The surface this antibody Fv covers, on a nitroreductase/quinone reductase family protein from Nocardia, has two main parts: a helix with exposed aromatic and aliphatic side chains, and a hairpin carrying a lysine and an arginine.

The target: MVIITTTGAKSGRAITNPLVYLPDGDRIVLIASNGGADKHPAWYFNLLADPELTLEVGSETYRGKAELVADPERTALYDRMVERLPGFAEYRDKTSREIPVFAVYRTS

The starting Fv: VH: QVQLVQSGAEVKKPGASVKVSCKASGYTSINAFMNWVRQAPGQGLEWMGEIFILDATTYYDEKFQGRVTMTRDTSISTAYMELSRLRSDDTAVYYCARHRYYGGILELYWGQGTTVTVSS VL: DIQMTQSPSFLSASVGDRVTITCRASQSIIELLAWYQQKPEKAPKRLIYKASTLDSGVPSRFSGSGSGTEFTLTISSLQPEDFATYYCQQYFSTSTTFGQGTKLEIK

Here is the predicted structure of the unmutated complex.
């Protein structure tokens, strides 16, 4: 689990979200599944407005920068998350929206 | 300098539809919300809904759900608001307003307004 | 919906007066409130956001205060160009709402 802190796209406030993540080498992957809901989670809009965020992973806290992942890599990363956590297949099946995927790179 | 320029005034009959355009000029991010706000003659401001320009995700106020459609065409930097099944109390000035929180500033730009008159 | 109630709805004042307009929210909106000025046949102009942050180019005679449910807009010394209608707006919820307006007229 990771705890992310993003800047609210409308409010400018620090917004904190606990998320599961996919480790991927020197980056981590965040999936905007929102439990399969038909709306994107607020942190999706926040990261597109300001891609800089704070990440808490275990005992470590650091800064990162998020990038939206395009297909076909988006689908491949989602499929890797399903292998790790099969419940993500259910989230994808619950909605017709295309679930966004971010790659997050550490910046300090 | 960002400017929002809206389409011209419209006169419509009850039951018709109207589609108002809002074109952005100057540099602006597609990672922004376009809002639509209307104002009936002598009345206050009424928010209708928003669209996130990047991916066209919409949220409509409950009052307009089922009658309003918000869209955009990023290739020509233009957002649209369509209101269907018009009635006389839809007579108003319709504004677009674009906002984004970035760099510690809540950026906000308004269009000049589009008068829509609904009369039989 | 979060209801925004302005007081007074109508205000008559003279150049040089100190003017206060109040906005009350039906639930806490923390500090996510904006103030707008609107002149006839013009789009609204934002004066203040985050309850007290003055927009660029807005004269320092305008100030805002409050948090939670009660907010004020103050004009410290009214000028001829300040006669207009003023609106508050909450942007705490996605379904943003405006106050009904306060019309400020010359006495």
């Amino acid at each position: 689990m990771v705890i992310i802190t993003t800047t609210g796209a409308k409010s400018g406030r620090a917004i904190t979200n606990p998320l599961v993540y996919l480790p991927d080498g020197d980056r981590i992957v965040l999936i905007a599944s929102n439990g399969g809901a038909d709306k994107h989670p607020a942190w999706y809009f926040n990261l597109l407005a300001d891609p800089e965020l704070t990440l808490e992973v275990g005992s470590e806290t650091y800064r990162g920068k998020a990038e939206l992942v395009a297909d076909p890599e988006r689908t491949a990363l989602y499929d890797r998350m399903v292998e790790r956590l099969p419940g993500f297949a259910e989230y994808r099946d619950k909605t017709s929206r295309e679930i966004p995927v971010f790659a997050v790179y550490r910046t300090s | 300098q960002v400017q929002l320029v809206q389409s011209g005034a419209e006169v419509k009959k009850p039951g018709a539809s109207v589609k108002v355009s809002c074109k952005a000029s100057g540099y602006t991010s597609i990672n922004a919300f376009m809002n639509w706000v209307r104002q009936a003659p002598g009345q206050g401001l009424e928010w209708m809904g928003e669209i996130f320009i990047l991916d066209a995700t919409t949220y409509y106020d409950e009052k307009f759900q089922g009658r309003v459609t918000m869209t955009r065409d990023t290739s020509i930097s233009t957002a649209y608001m369509e209101l269907s099944r018009l009635r006389s109390d839809d007579t108003a000035v319709y504004y677009c307003a674009r906002h984004r929180y970035y760099g510690g500033i809540l950026e906000l730009y308004w269009g000049q307004g589009t008068t829509v008159t609904v009369s039989s | 919906d979060i209801q925004m109630t302005q007081s007074p709805s109508f205000l008559s004042a003279s150049v040089g007066d100190r003017v206060t307009i109040t906005c009350r929210a039906s639930q806490s909106i923390i500090e996510l409130l904006a103030w707008y000025q609107q002149k006839p046949e013009k789009a609204p102009k934002r004066l203040i956001y985050k309850a007290s942050t003055l927009d660029s180019g807005v004269p320092s005679r305008f100030s805002g205060s409050g948090s939670g449910t009660e907010f004020t807009l103050t004009i410290s010394s009214l000028q001829p160009e300040d006669f207009a209608t003023y609106y508050c707006q909450q942007y705490f919820s996605t379904s943003t709402t405006f106050g009904q307006g306060t019309k400020l007229e010359i006495k």

Residues are numbered sequentially along each chain. Each trial makes one substitution in the template, the best design so far. Every structure and outcome here comes from comparing computed models, with nothing measured.

Trial 1 is heavy-chain N31I, in CDR-H1. The asparagine rests against target L48 and hydrogen-bonds to its backbone. The substitution is predicted to be harmful. The variant has no reliable pose, so the loss of that bond, which an isoleucine side chain cannot make, is only a possible cause.

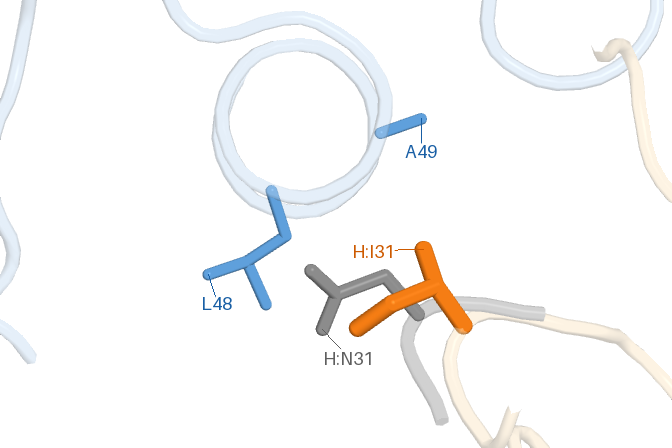
Heavy-chain N31I beside target L48 and A49, with the old side chain gray, the new one orange and the target's residues blue. Here and below, any dashes link polar atoms that lie close in one sampled model; the text counts only contacts that most of the models share.

Trial 2, heavy-chain Y101L, changes a CDR-H3 tyrosine that covers target T7, A9, S11 and G12 on the hairpin and shares a backbone hydrogen bond with A9. Leucine comes out behind in the prediction. Its placement is uncertain, but this template may need the ring's broad coverage.

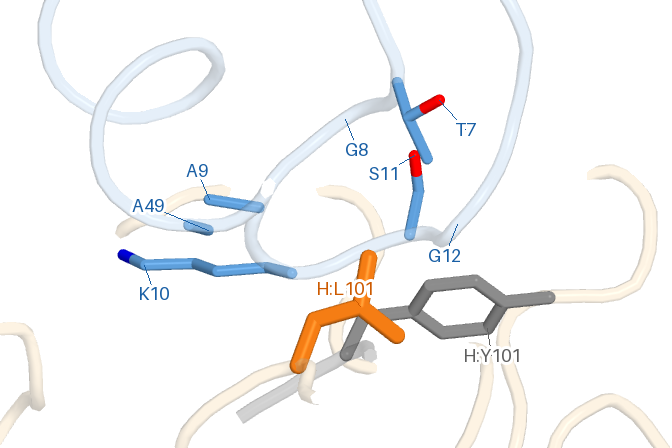
Heavy-chain Y101L with target T7 through G12 and A49.

In trial 3, heavy-chain L54I alters a CDR-H2 leucine lying against target L48. The variant is predicted to bind more weakly. No dependable pose emerges, though branching nearer the backbone could spoil the fit.

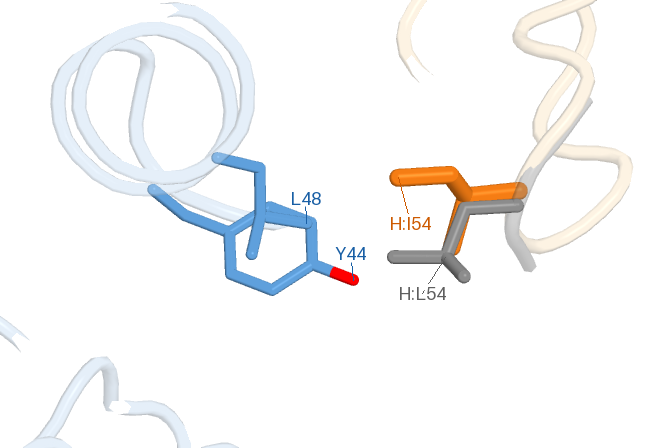
Heavy-chain L54I with target Y44 and L48.

Trial 4 is heavy-chain F33M. This CDR-H1 ring touches both target K10 on the hairpin and F45 on the helix. The substitution is predicted to be severely damaging, and the Fv cannot be placed with confidence. A flexible methionine may be a poor replacement for a rigid ring spanning the two surfaces.

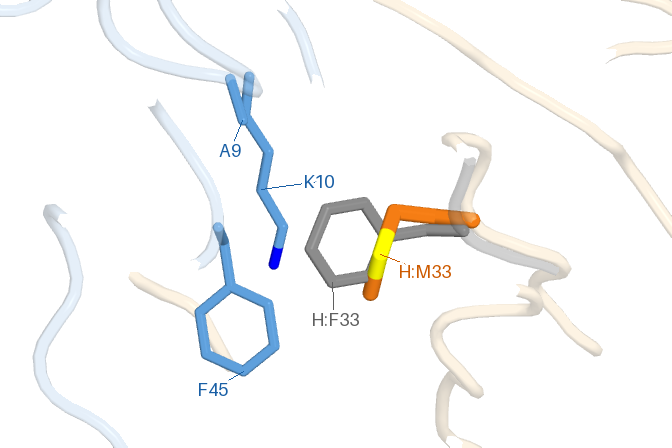
Heavy-chain F33M, laid onto the template's pose, with target A9, K10 and F45.

Trial 5, light-chain L32D, replaces a CDR-L1 leucine that contacts target S11 and R13. It is predicted to be helpful and joins the template. The aspartate forms a salt bridge with R13, while light-chain E31 loses its own bridge to that arginine and heavy-chain R100 loses a hydrogen bond to the backbone of target A49. Position 32 seems the better place from which to meet the positive charge.

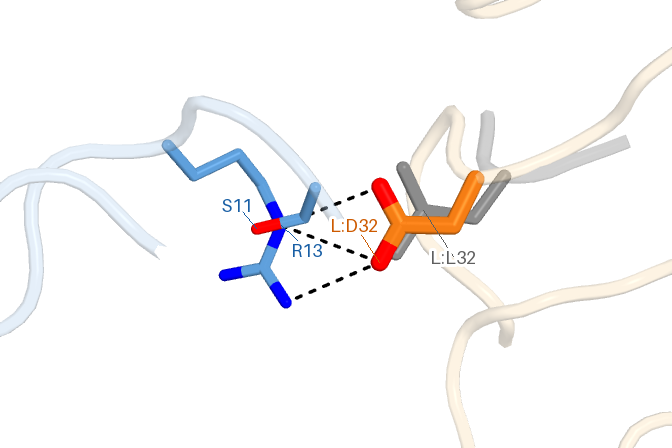
Light-chain L32D with target S11 and R13.

Trial 6 is heavy-chain D55M, at a CDR-H2 aspartate that hydrogen-bonds to target H40 and Y44 and leans on the latter. Methionine comes out behind in the prediction. It lies against target L48 instead, and nearby contacts rearrange, with heavy-chain F33 leaving target K10 for A9. Nonpolar contact apparently does not repay the lost hydrogen bonds.

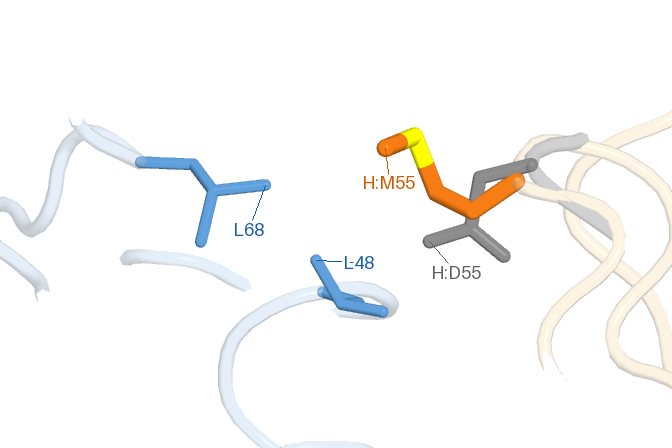
Heavy-chain D55M with target L48 and L68, the old binder laid onto the new pose.

Trial 7 repeats heavy-chain Y101L, now alongside light-chain D32. Here the tyrosine touches target T7, A9 and G12 and has its backbone bond to A9. The variant is predicted to bind more tightly and becomes the template. Leucine sits against T7 and A9, and heavy-chain L106 gains contact with target S11. Perhaps the new salt bridge steadies the hairpin enough for a smaller side chain to settle in.

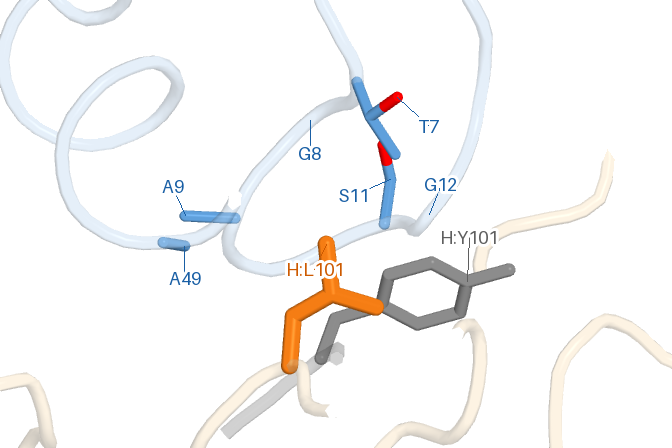
Heavy-chain Y101L with target T7, G8, A9, S11, G12 and A49.

Trial 8, heavy-chain F33V, returns to the ring between target K10 and F45. Valine falls far behind in the prediction, with no trustworthy pose. It is probably too short to span the gap and, like methionine, lacks a flat aromatic face.

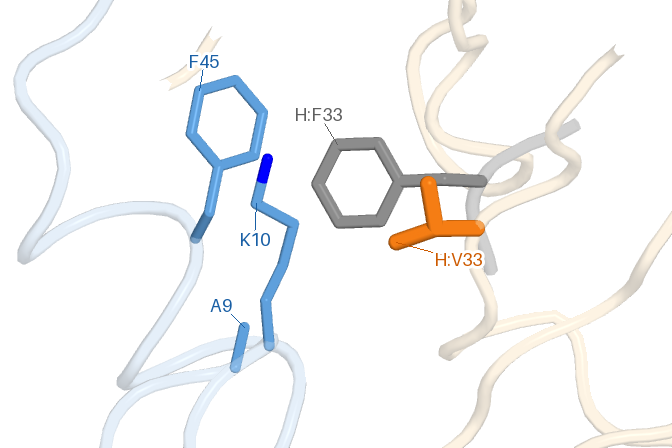
Heavy-chain F33V with target A9, K10 and F45.

In trial 9, heavy-chain D55S puts a small polar residue in place of the aspartate bonded to target H40 and Y44. This is predicted to be harmful. Serine only grazes target L48, the pose shifts, and heavy-chain F33 and F52 lose target K10 and F45, respectively. Together with the methionine result, this suggests that the aspartate's hydrogen bonds hold the Fv in register.

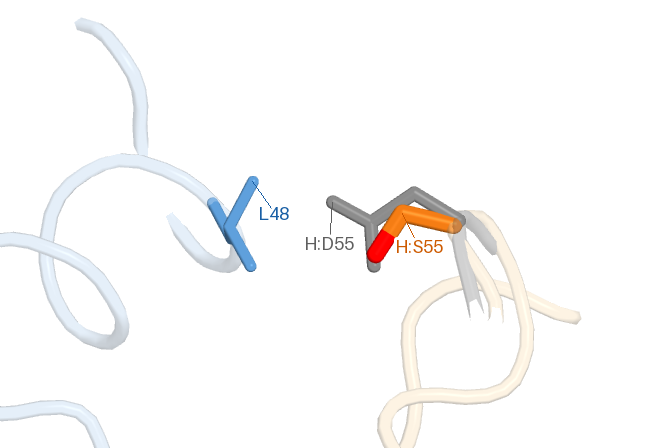
Heavy-chain D55S with target L48, the old binder laid onto the new pose.

Trial 10 applies heavy-chain N31I to the current template, where the asparagine still bonds to the backbone of target L48. The substitution is predicted to be advantageous and is carried forward. Isoleucine nestles against target L48 and A49, a nonpolar match for both. The reversal from trial 1 may mean that, with light-chain D32 and heavy-chain L101 present, the pose no longer depends on that hydrogen bond.

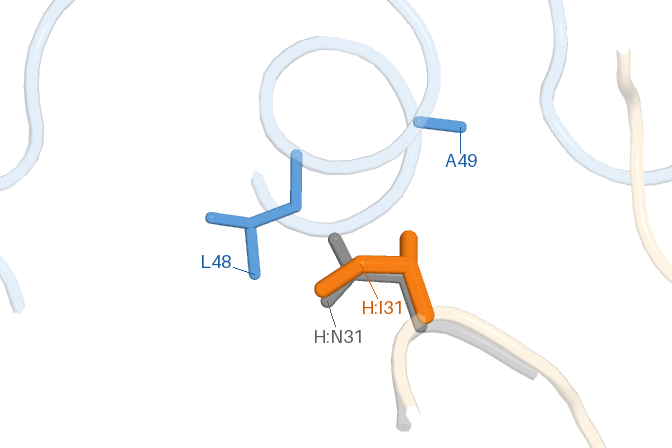
Heavy-chain N31I with target L48 and A49.

Trial 11 is light-chain Y91Q, at a CDR-L3 tyrosine pressed against target K10 and S11. The variant is predicted to bind more weakly. Glutamine scarcely reaches either residue, and although light-chain D32 and K50 pick up contacts with the hairpin, they seem not to make up for the ring.

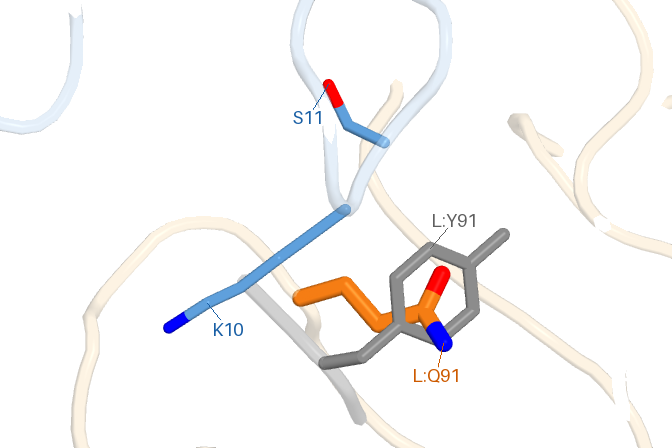
Light-chain Y91Q with target K10 and S11.

Trial 12, heavy-chain I31Y, exchanges the isoleucine on target L48 and A49 for an aromatic residue. The prediction puts it behind the template. Tyrosine keeps L48 but loses A49, suggesting that a compact side chain fits this end of the helix better.

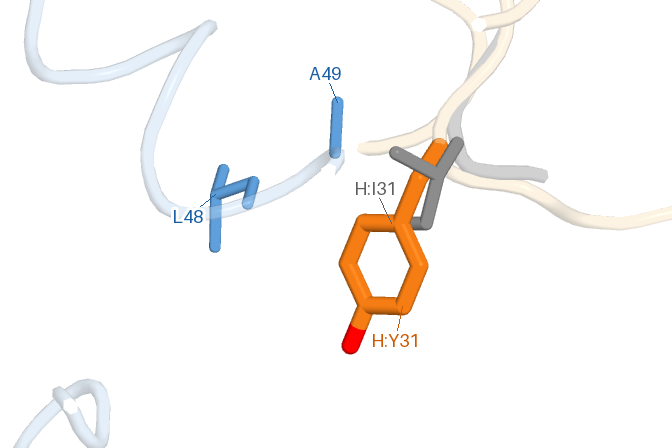
Heavy-chain I31Y with target L48 and A49.

Trial 13 is heavy-chain L54F, where the leucine now only brushes target L48. Phenylalanine comes out ahead in the prediction and enters the template. It lies against L48 and also reaches target L68 on a nearby strand, probably burying more nonpolar surface than leucine or isoleucine can.

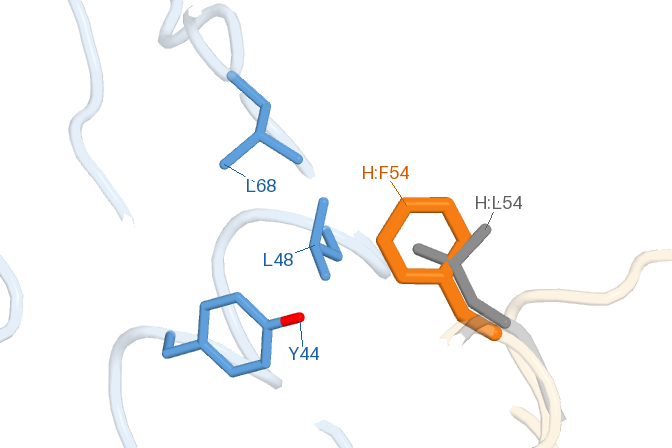
Heavy-chain L54F with target Y44, L48 and L68.

In trial 14, light-chain I30E replaces an isoleucine resting on target R13. The substitution is predicted to be damaging, even though the glutamate forms a salt bridge with R13. The contacts do not explain this. One possibility is that another acid near light-chain E31 and D32 costs more in repulsion and lost hydration than it returns.

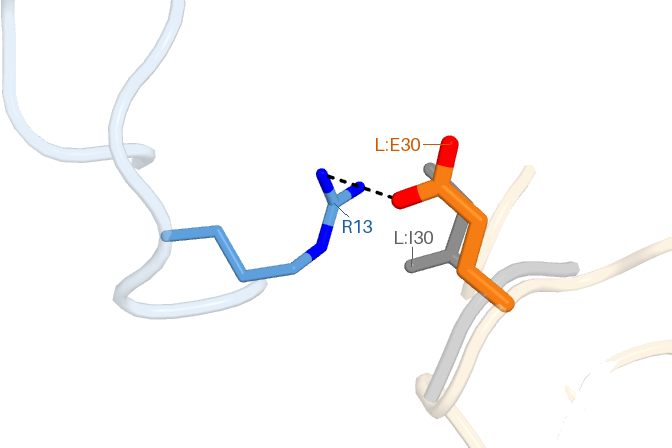
Light-chain I30E with target R13.

Trial 15, heavy-chain F54Y, adds a hydroxyl to the ring covering target L48 and L68. It is predicted to be harmless but no advance, so the template keeps phenylalanine. Tyrosine touches the same leucines, which suggests that the ring does the work.

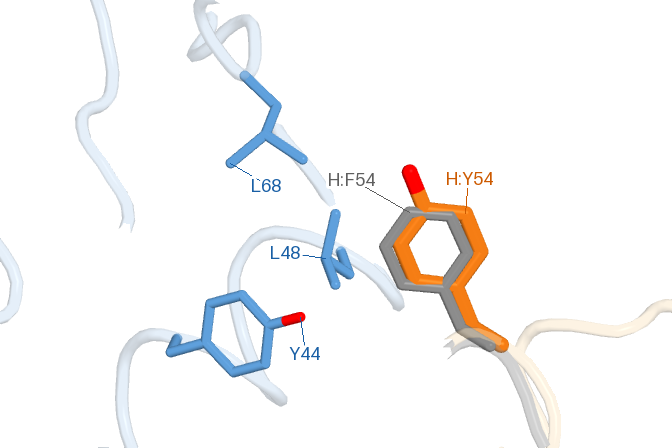
Heavy-chain F54Y with target Y44, L48 and L68.

Trial 16 is heavy-chain F52V, at a CDR-H2 ring seated on target F45 and L48. The variant is predicted to bind much more weakly. Valine retains F45 but no longer reaches L48, likely leaving a gap in the hydrophobic center of the interface.

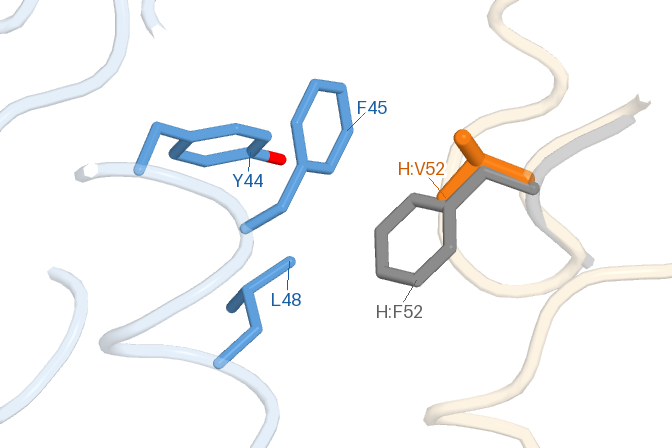
Heavy-chain F52V with target Y44, F45 and L48.

Trial 17, heavy-chain Y59F, removes the hydroxyl from a tyrosine lying along target K39. It is predicted to be tolerated, about level with the template, which stays unchanged. Phenylalanine keeps K39 and also touches target F45, so the hydroxyl appears dispensable and the added contact of little value.

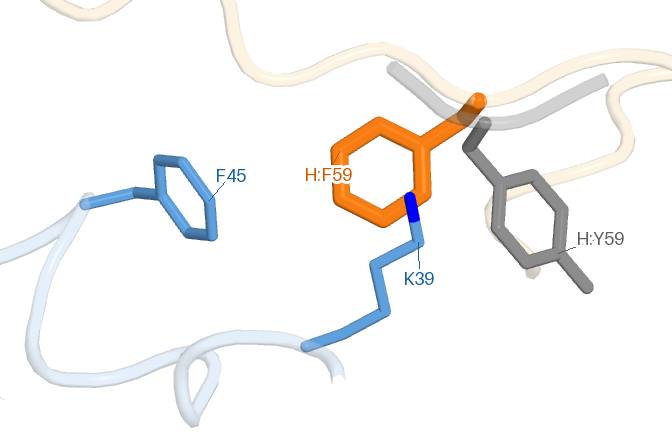
Heavy-chain Y59F with target K39 and F45.

The best design of the series combines light-chain L32D with heavy-chain N31I, L54F and Y101L. It comes out far ahead of the start in the prediction, with a confidently modelled interface.

Its sequence: VH: QVQLVQSGAEVKKPGASVKVSCKASGYTSIIAFMNWVRQAPGQGLEWMGEIFIFDATTYYDEKFQGRVTMTRDTSISTAYMELSRLRSDDTAVYYCARHRLYGGILELYWGQGTTVTVSS VL: DIQMTQSPSFLSASVGDRVTITCRASQSIIEDLAWYQQKPEKAPKRLIYKASTLDSGVPSRFSGSGSGTEFTLTISSLQPEDFATYYCQQYFSTSTTFGQGTKLEIK

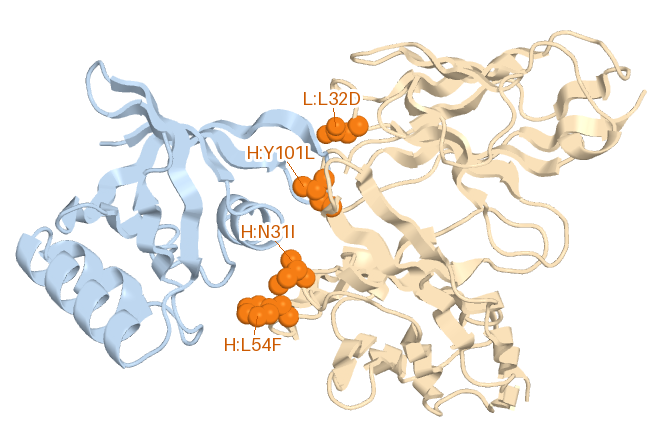
The final complex, with the target pale blue, the binder pale orange and the side chains that differ from the start as orange spheres.

Over the target's helix, the predictions favor well-fitted hydrophobic side chains. Heavy-chain F33 and F52, which both meet target F45, suffer most from replacement. Heavy-chain position 54 prefers phenylalanine or tyrosine, able to reach target L48 and L68, and either ring also serves at heavy-chain 59. Beside this patch, heavy-chain D55 is best left to hydrogen-bond with target H40 and Y44.

At the hairpin, they favor an aspartate at light-chain 32 paired with target R13, a nonpolar isoleucine at light-chain 30, and the ring of light-chain Y91 over target K10 and S11. Heavy-chain E50 also pairs with K10, though no trial tests it. Isoleucine at heavy-chain 31 and leucine at heavy-chain 101 depend on context: both are disfavored in the starting Fv and favored in later templates that carry light-chain D32. The changes to avoid, by these predictions, are removing the central aromatic rings, giving up the hydrogen bonds of heavy-chain D55, putting a bulky ring at heavy-chain 31, and crowding another acid around target R13.